Designing a minibinder against a bacterial FeoA-like protein

The target is a bacterial ferrous iron transporter FeoA-like domain-containing protein. Its binding site combines an exposed strand edge, a neighbouring loop, and helices bearing both hydrophobic and positively charged side chains.

Target sequence: MFIYRHRHHHRDTETDKTSLADIDDGQSGTIVSIFGGRALTKRLADLGLKEGTQIKVIGKTLFSGPVQIEVCGSRLALGRGLASKIIMELK

Starting binder, 65 residues: SPEYTFVPDGGNPAEVVKYEVFRRLLRGITAEEIIDLYERLERAGVSEEERREILRAMINKLLSQ

The binder pairs a short strand, T5 to V7, with the backbone of target R75, A77 and G79, and sets its first helix alongside. Nothing here was measured: structures and outcomes alike are computed predictions. Each mutant is made from the best binder so far, called the reference, and compared with it.

1. How does predicted affinity change with E15→N/E50→Y? It falls sharply. In the reference, binder E15 rests against target G79, and binder E50 against target F63. The mutant removes two negative charges, shortening one side chain and enlarging the other. It cannot be placed reliably on the target, and neither mutation can be blamed alone.

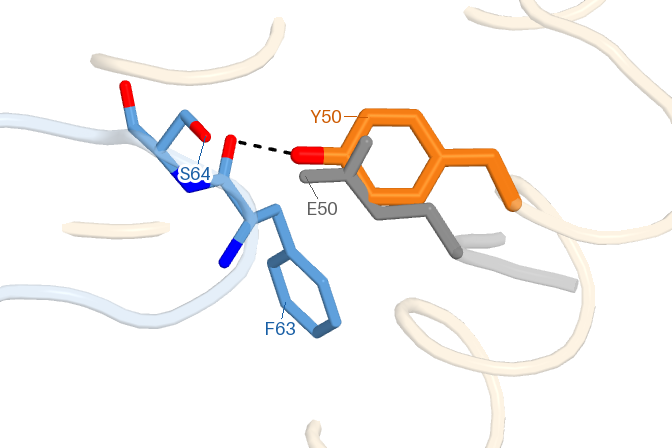
Binder E50→Y, with the old side chain gray, the new one orange, and target F63 and S64 blue. These views use one predicted model apiece and draw its polar contacts as dashes; the text goes by what most predictions agree on, which may be fewer bonds.

2. Is there any binding benefit from Y4→S? None: it is a large predicted liability. Binder Y4 lies across target Q68, R75, L76 and A77 and hydrogen-bonds to R75. With serine, no dependable complex emerges. Serine keeps a hydroxyl but lacks the ring's breadth and reach, which suggests that tyrosine anchors this end of the binder's strand.

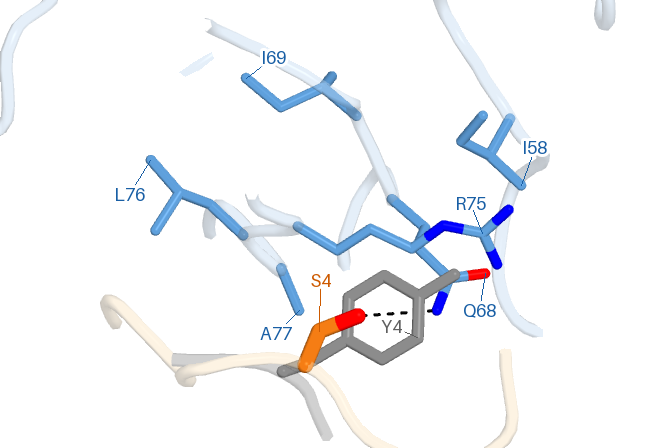
Binder Y4→S beside target Q68, R75, L76 and A77.

3. Does Y4→Q/I54→Y reduce the binder's affinity for the target? Yes, the predicted reduction is large. The mutant gives up the same tyrosine and enlarges binder I54, a third-helix residue that contacts target F63. Its binding arrangement is uncertain. Losing the ring could be enough to explain this, though position 54 may contribute.

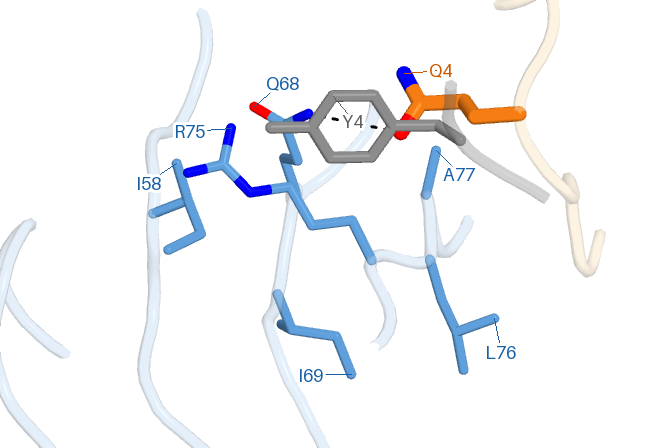
Binder Y4→Q, with target Q68 and R75 to A77.

4. What happens to predicted affinity with Y4→Q/V21→I? It drops steeply. Binder V21 only grazes target F63 in the reference, and the mutant's contacts cannot be assigned with confidence. Isoleucine's own effect is unknown, but the loss of binder Y4 is the common thread with the previous two mutants. Flexible, polar glutamine probably cannot stand in for a flat aromatic surface.

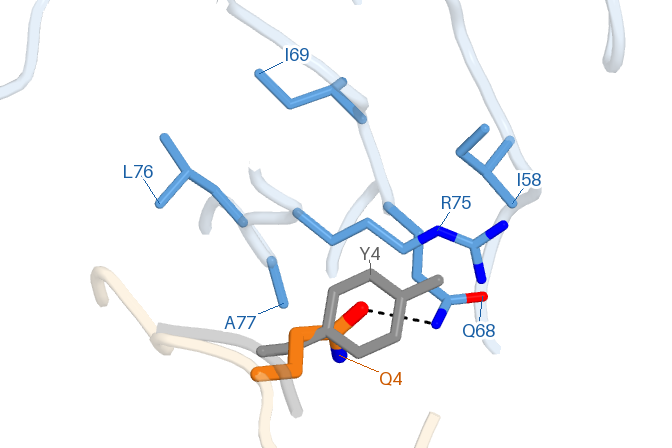
Binder Y4→Q among target I58, Q68, R75 and A77.

5. Does binding gain anything from E53→L? The prediction shows no real benefit or harm, so the reference stays. Binder E53 skims target L62, whereas leucine settles against target F63. Binder F6 and E15 also gain contact with target P66, but binder D9 loses target L82 and its salt bridge to target K85. These gains and losses may cancel.

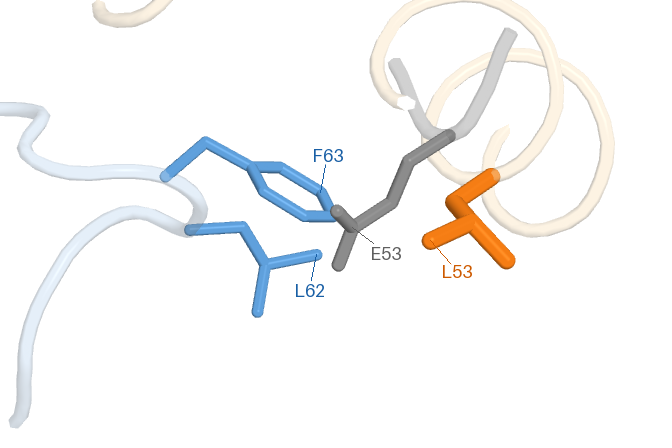
Binder E53→L near target L62 and F63.

6. Does P8→Y/E15→Y weaken binding? Yes, predicted binding is far weaker. In the reference, the backbone of binder P8 hydrogen-bonds to target R43, and binder E15 sits against target G79. Two large rings may be hard to accommodate here, but the mutant has no trustworthy placement in which to check that.

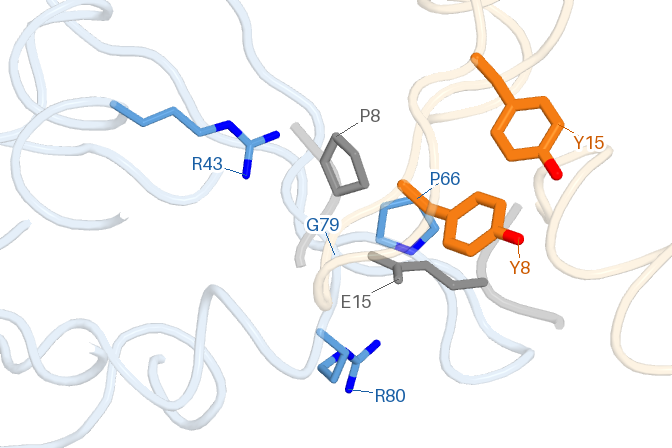
Binder P8→Y/E15→Y laid onto the earlier design's pose, with target R43, P66, G79 and R80.

7. Which way does predicted affinity move with P8→L? It falls. Leucine keeps the backbone hydrogen bond to target R43. Binder Y4 gains a hydrogen bond to target Q68, and binder D9 trades target G81 for L40. These contacts do not explain the decline, though a greasy side chain may be ill suited to a loop beside a charged arginine.

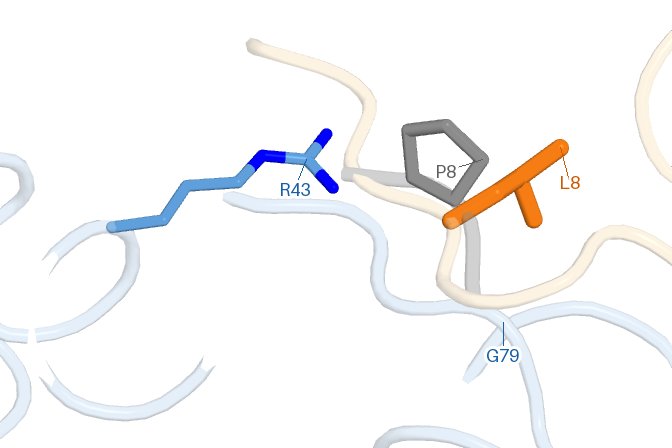
Binder P8→L with target R43 and G79.

8. Does P2→D bring any binding benefit? Predicted binding is about the same, and the mutation is not kept. Binder P2 leans on target R75, while aspartate hardly reaches it and forms no salt bridge despite the opposite charge. Binder F6 and E15 pick up target P66, and binder D9 exchanges its contacts with target L82 and K85 for a hydrogen bond to the target G81 backbone. Proline's contact appears dispensable.

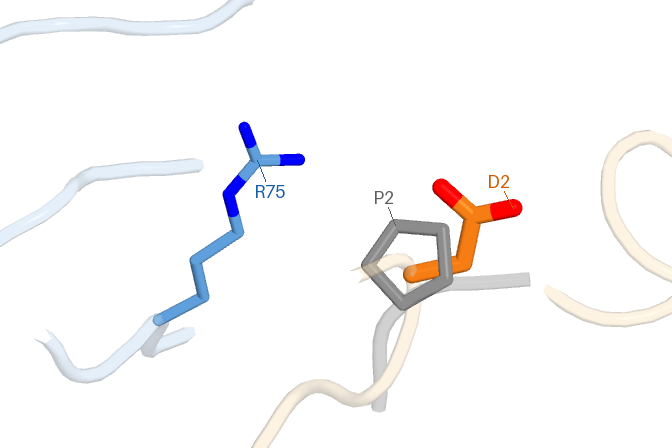
Binder P2→D beside target R75.

9. Does P8→D/K18→Y lower affinity? No, it raises predicted affinity, and this mutant becomes the reference. Binder D8 keeps the backbone bond to target R43. Binder K18 touches target F63 and G65 and hydrogen-bonds to the F63 backbone, whereas tyrosine lies against target S64 and G65. Binder E50 and I54 leave target F63, E50 now hydrogen-bonding to target S64, while binder V21 meets target L62 and binder D9 leaves target G81. A ring may fit well over the glycine-containing loop, and aspartate may suit the nearby positive charge, but their contributions cannot be separated.

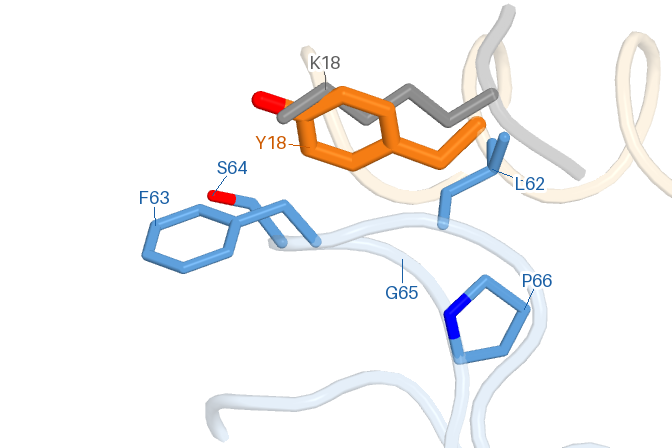
Binder K18→Y beside target residues L62 to P66.

10. How does predicted affinity respond to D8→Y/E15→Q? It declines. In the reference, binder E15 contacts target G79 and R80 and hydrogen-bonds to the backbone of target R80 and G81. Glutamine swaps the G81 bond for one to the target S64 backbone and adds target G65, while binder Y8 keeps the backbone bond to target R43. Removing two negative charges near target arginines may outweigh new packing elsewhere on target F63 and P66, though either mutation could be responsible.

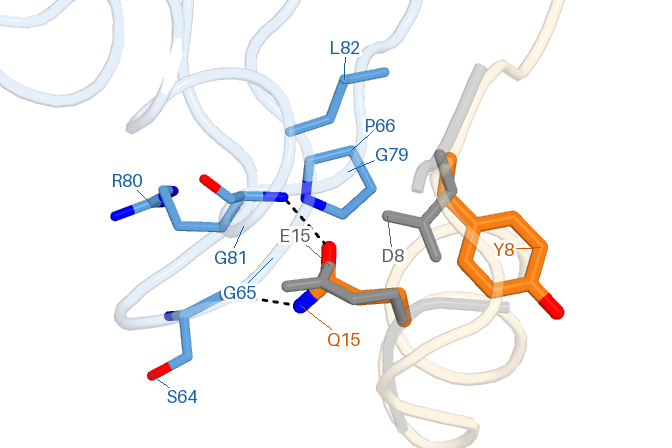
Binder D8→Y/E15→Q with target S64 to P66 and G79 to L82.

11. Is binding helped by I54→W? No, it is a predicted liability. Binder I54 now touches target L62, but tryptophan engages target F63 instead, and binder Y18 and E53 gain that contact too. Meanwhile binder V21 loses target L62, and binder E50 loses its hydrogen bond to target S64. The extra bulk seems to impose a less favorable fit on the target loop.

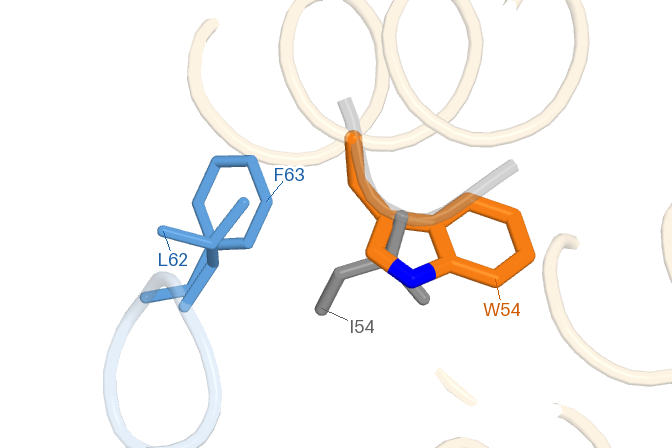
Binder I54→W with target L62 and F63.

12. Does F22→M cost the binder affinity? No, predicted affinity rises, making this mutant the reference. Binder F22 sits against target T61, P66 and Q68, and methionine keeps them all while adding target A77. Its flexible hydrophobic chain probably follows the surface between the target's loop and strand better than a rigid ring does.

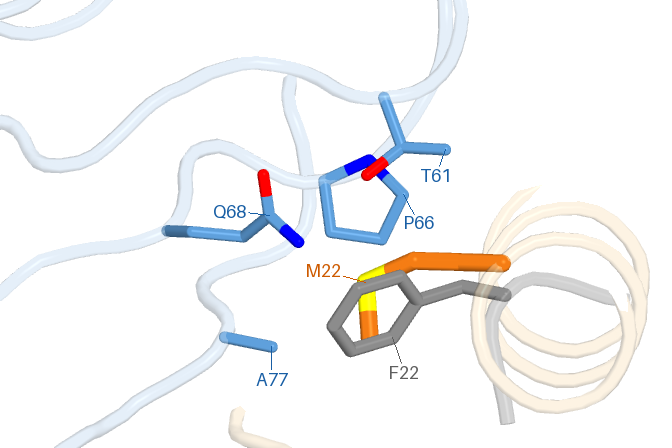
Binder F22→M among target T61, P66, Q68 and A77.

13. What does D8→F/I54→Y do to predicted affinity? It lowers it greatly. Binder I54 only brushes target L62 in this reference, whereas tyrosine presses against it and hydrogen-bonds to the backbone of target L62 and G65. Binder F8 retains the backbone bond to target R43. Packing grows at target F63 and P66, but binder E15 loses target R80 and binder Y18 loses target L62. Both mutations resemble earlier unfavorable ones, so both may contribute.

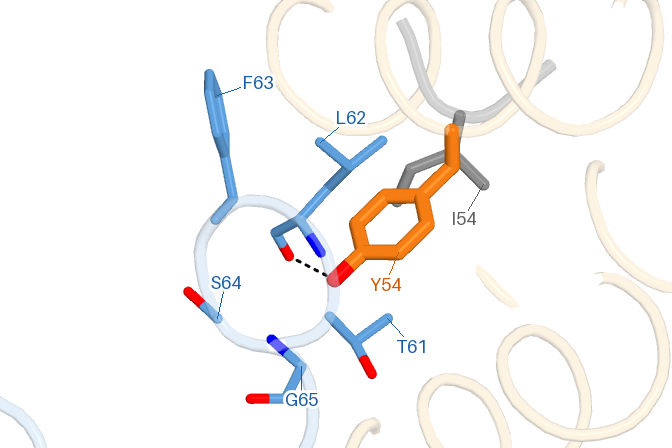
Binder I54→Y beside target residues T61 to G65.

14. Is there a binding advantage in Y18→N? None, and the predicted loss is large. Binder Y18 covers target L62, S64 and G65, and with asparagine the binder finds no convincing position. The short polar side chain probably cannot span that loop. This argues that Y18 matters, without showing how much of the earlier joint gain it supplies.

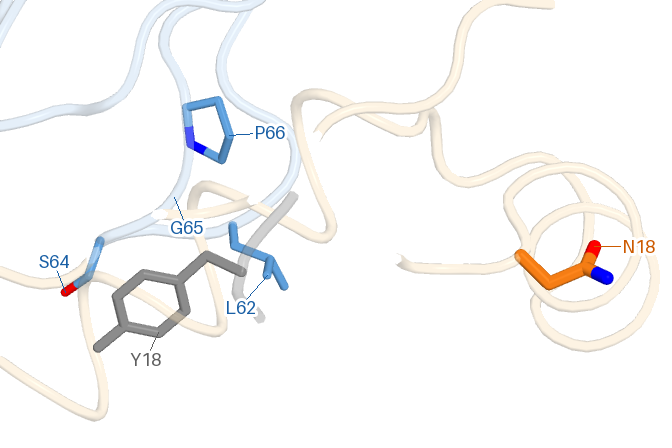
Binder Y18→N laid onto the earlier design's pose, with target L62, S64, G65 and P66.

15. Is affinity reduced by D9→W/E50→T? Yes, the computed reduction is severe. Binder D9 touches target L82 and forms a salt bridge with target K85, while binder E50 hydrogen-bonds to target S64. Tryptophan cannot make that bridge, and threonine may be too short for that bond. The mutant's geometry is unresolved, so either explanation is tentative.

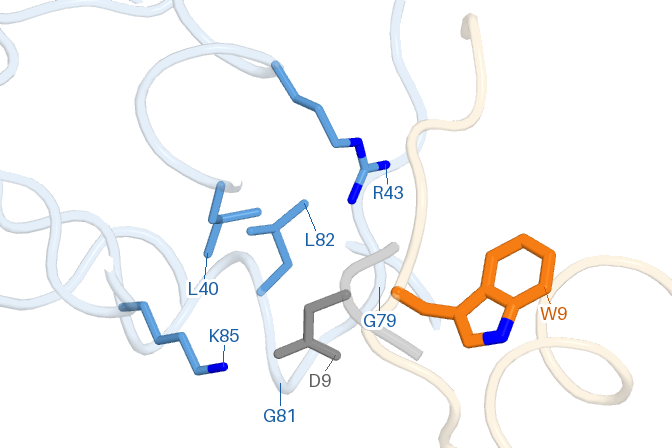
Binder D9→W laid onto the earlier design's pose, with target L40, R43, L82 and K85.

16. How does F6→W affect predicted affinity? It sends it sharply down. Binder F6, in the middle of the paired strand, contacts target A77, and tryptophan extends this to target P66 and G79. However, binder E15, Y18 and L25 lose packing against target R80, L62 and T61, respectively. The larger ring may wedge the binder's first helix away from the target.

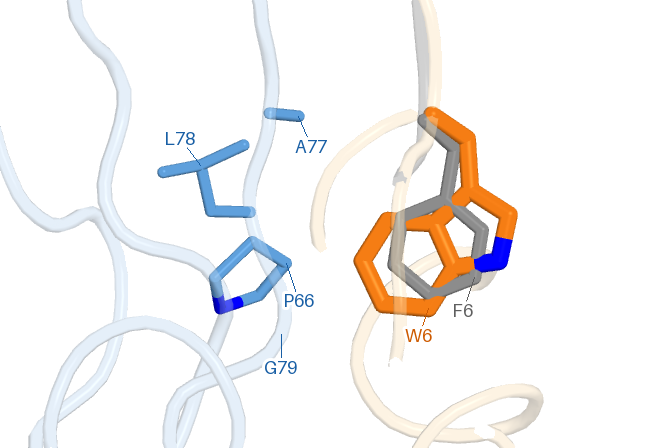
Binder F6→W with target P66, A77, L78 and G79.

The best design overall is mutant 12, carrying P8→D/K18→Y/F22→M. It is predicted to bind far better than the starting binder, and its interface is modelled with confidence.

Final sequence: SPEYTFVDDGGNPAEVVYYEVMRRLLRGITAEEIIDLYERLERAGVSEEERREILRAMINKLLSQ

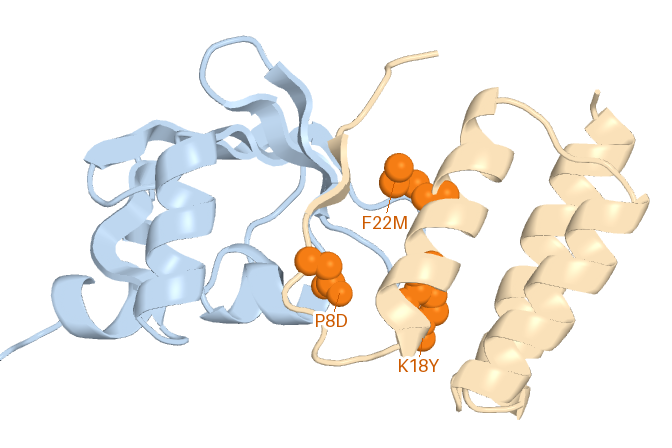
The whole final complex, with the target pale blue, the binder pale orange, and the side chains changed by P8→D/K18→Y/F22→M as orange spheres.

For this target, the predictions favor a binder whose strand, T5 to V7, pairs with the backbone of target R75, A77 and G79. At one end, aromatic binder Y4 covers target Q68 and R75 to A77. At the other, hydrophobic binder V7 meets target L47, L78 and L82. In the binder's first helix, they favor tyrosine at 18 over target L62, S64 and G65, and flexible methionine at 22. The best model also has acidic binder residues at 8, 9, 15 and 50, near target R43, K85, R80 and S64 respectively, although no mutant isolates the value of those charges.

The predictions disfavor small or flexible polar replacements for binder Y4 and Y18, large hydrophobic residues at binder position 8, tryptophan at 6, and big aromatics at 54. The changes tried at binder positions 2 and 53 make little difference. Extra contact with target F63 or P66 does not by itself improve predicted binding, so added bulk is best avoided where it displaces the first helix's contacts with target L62 and R80.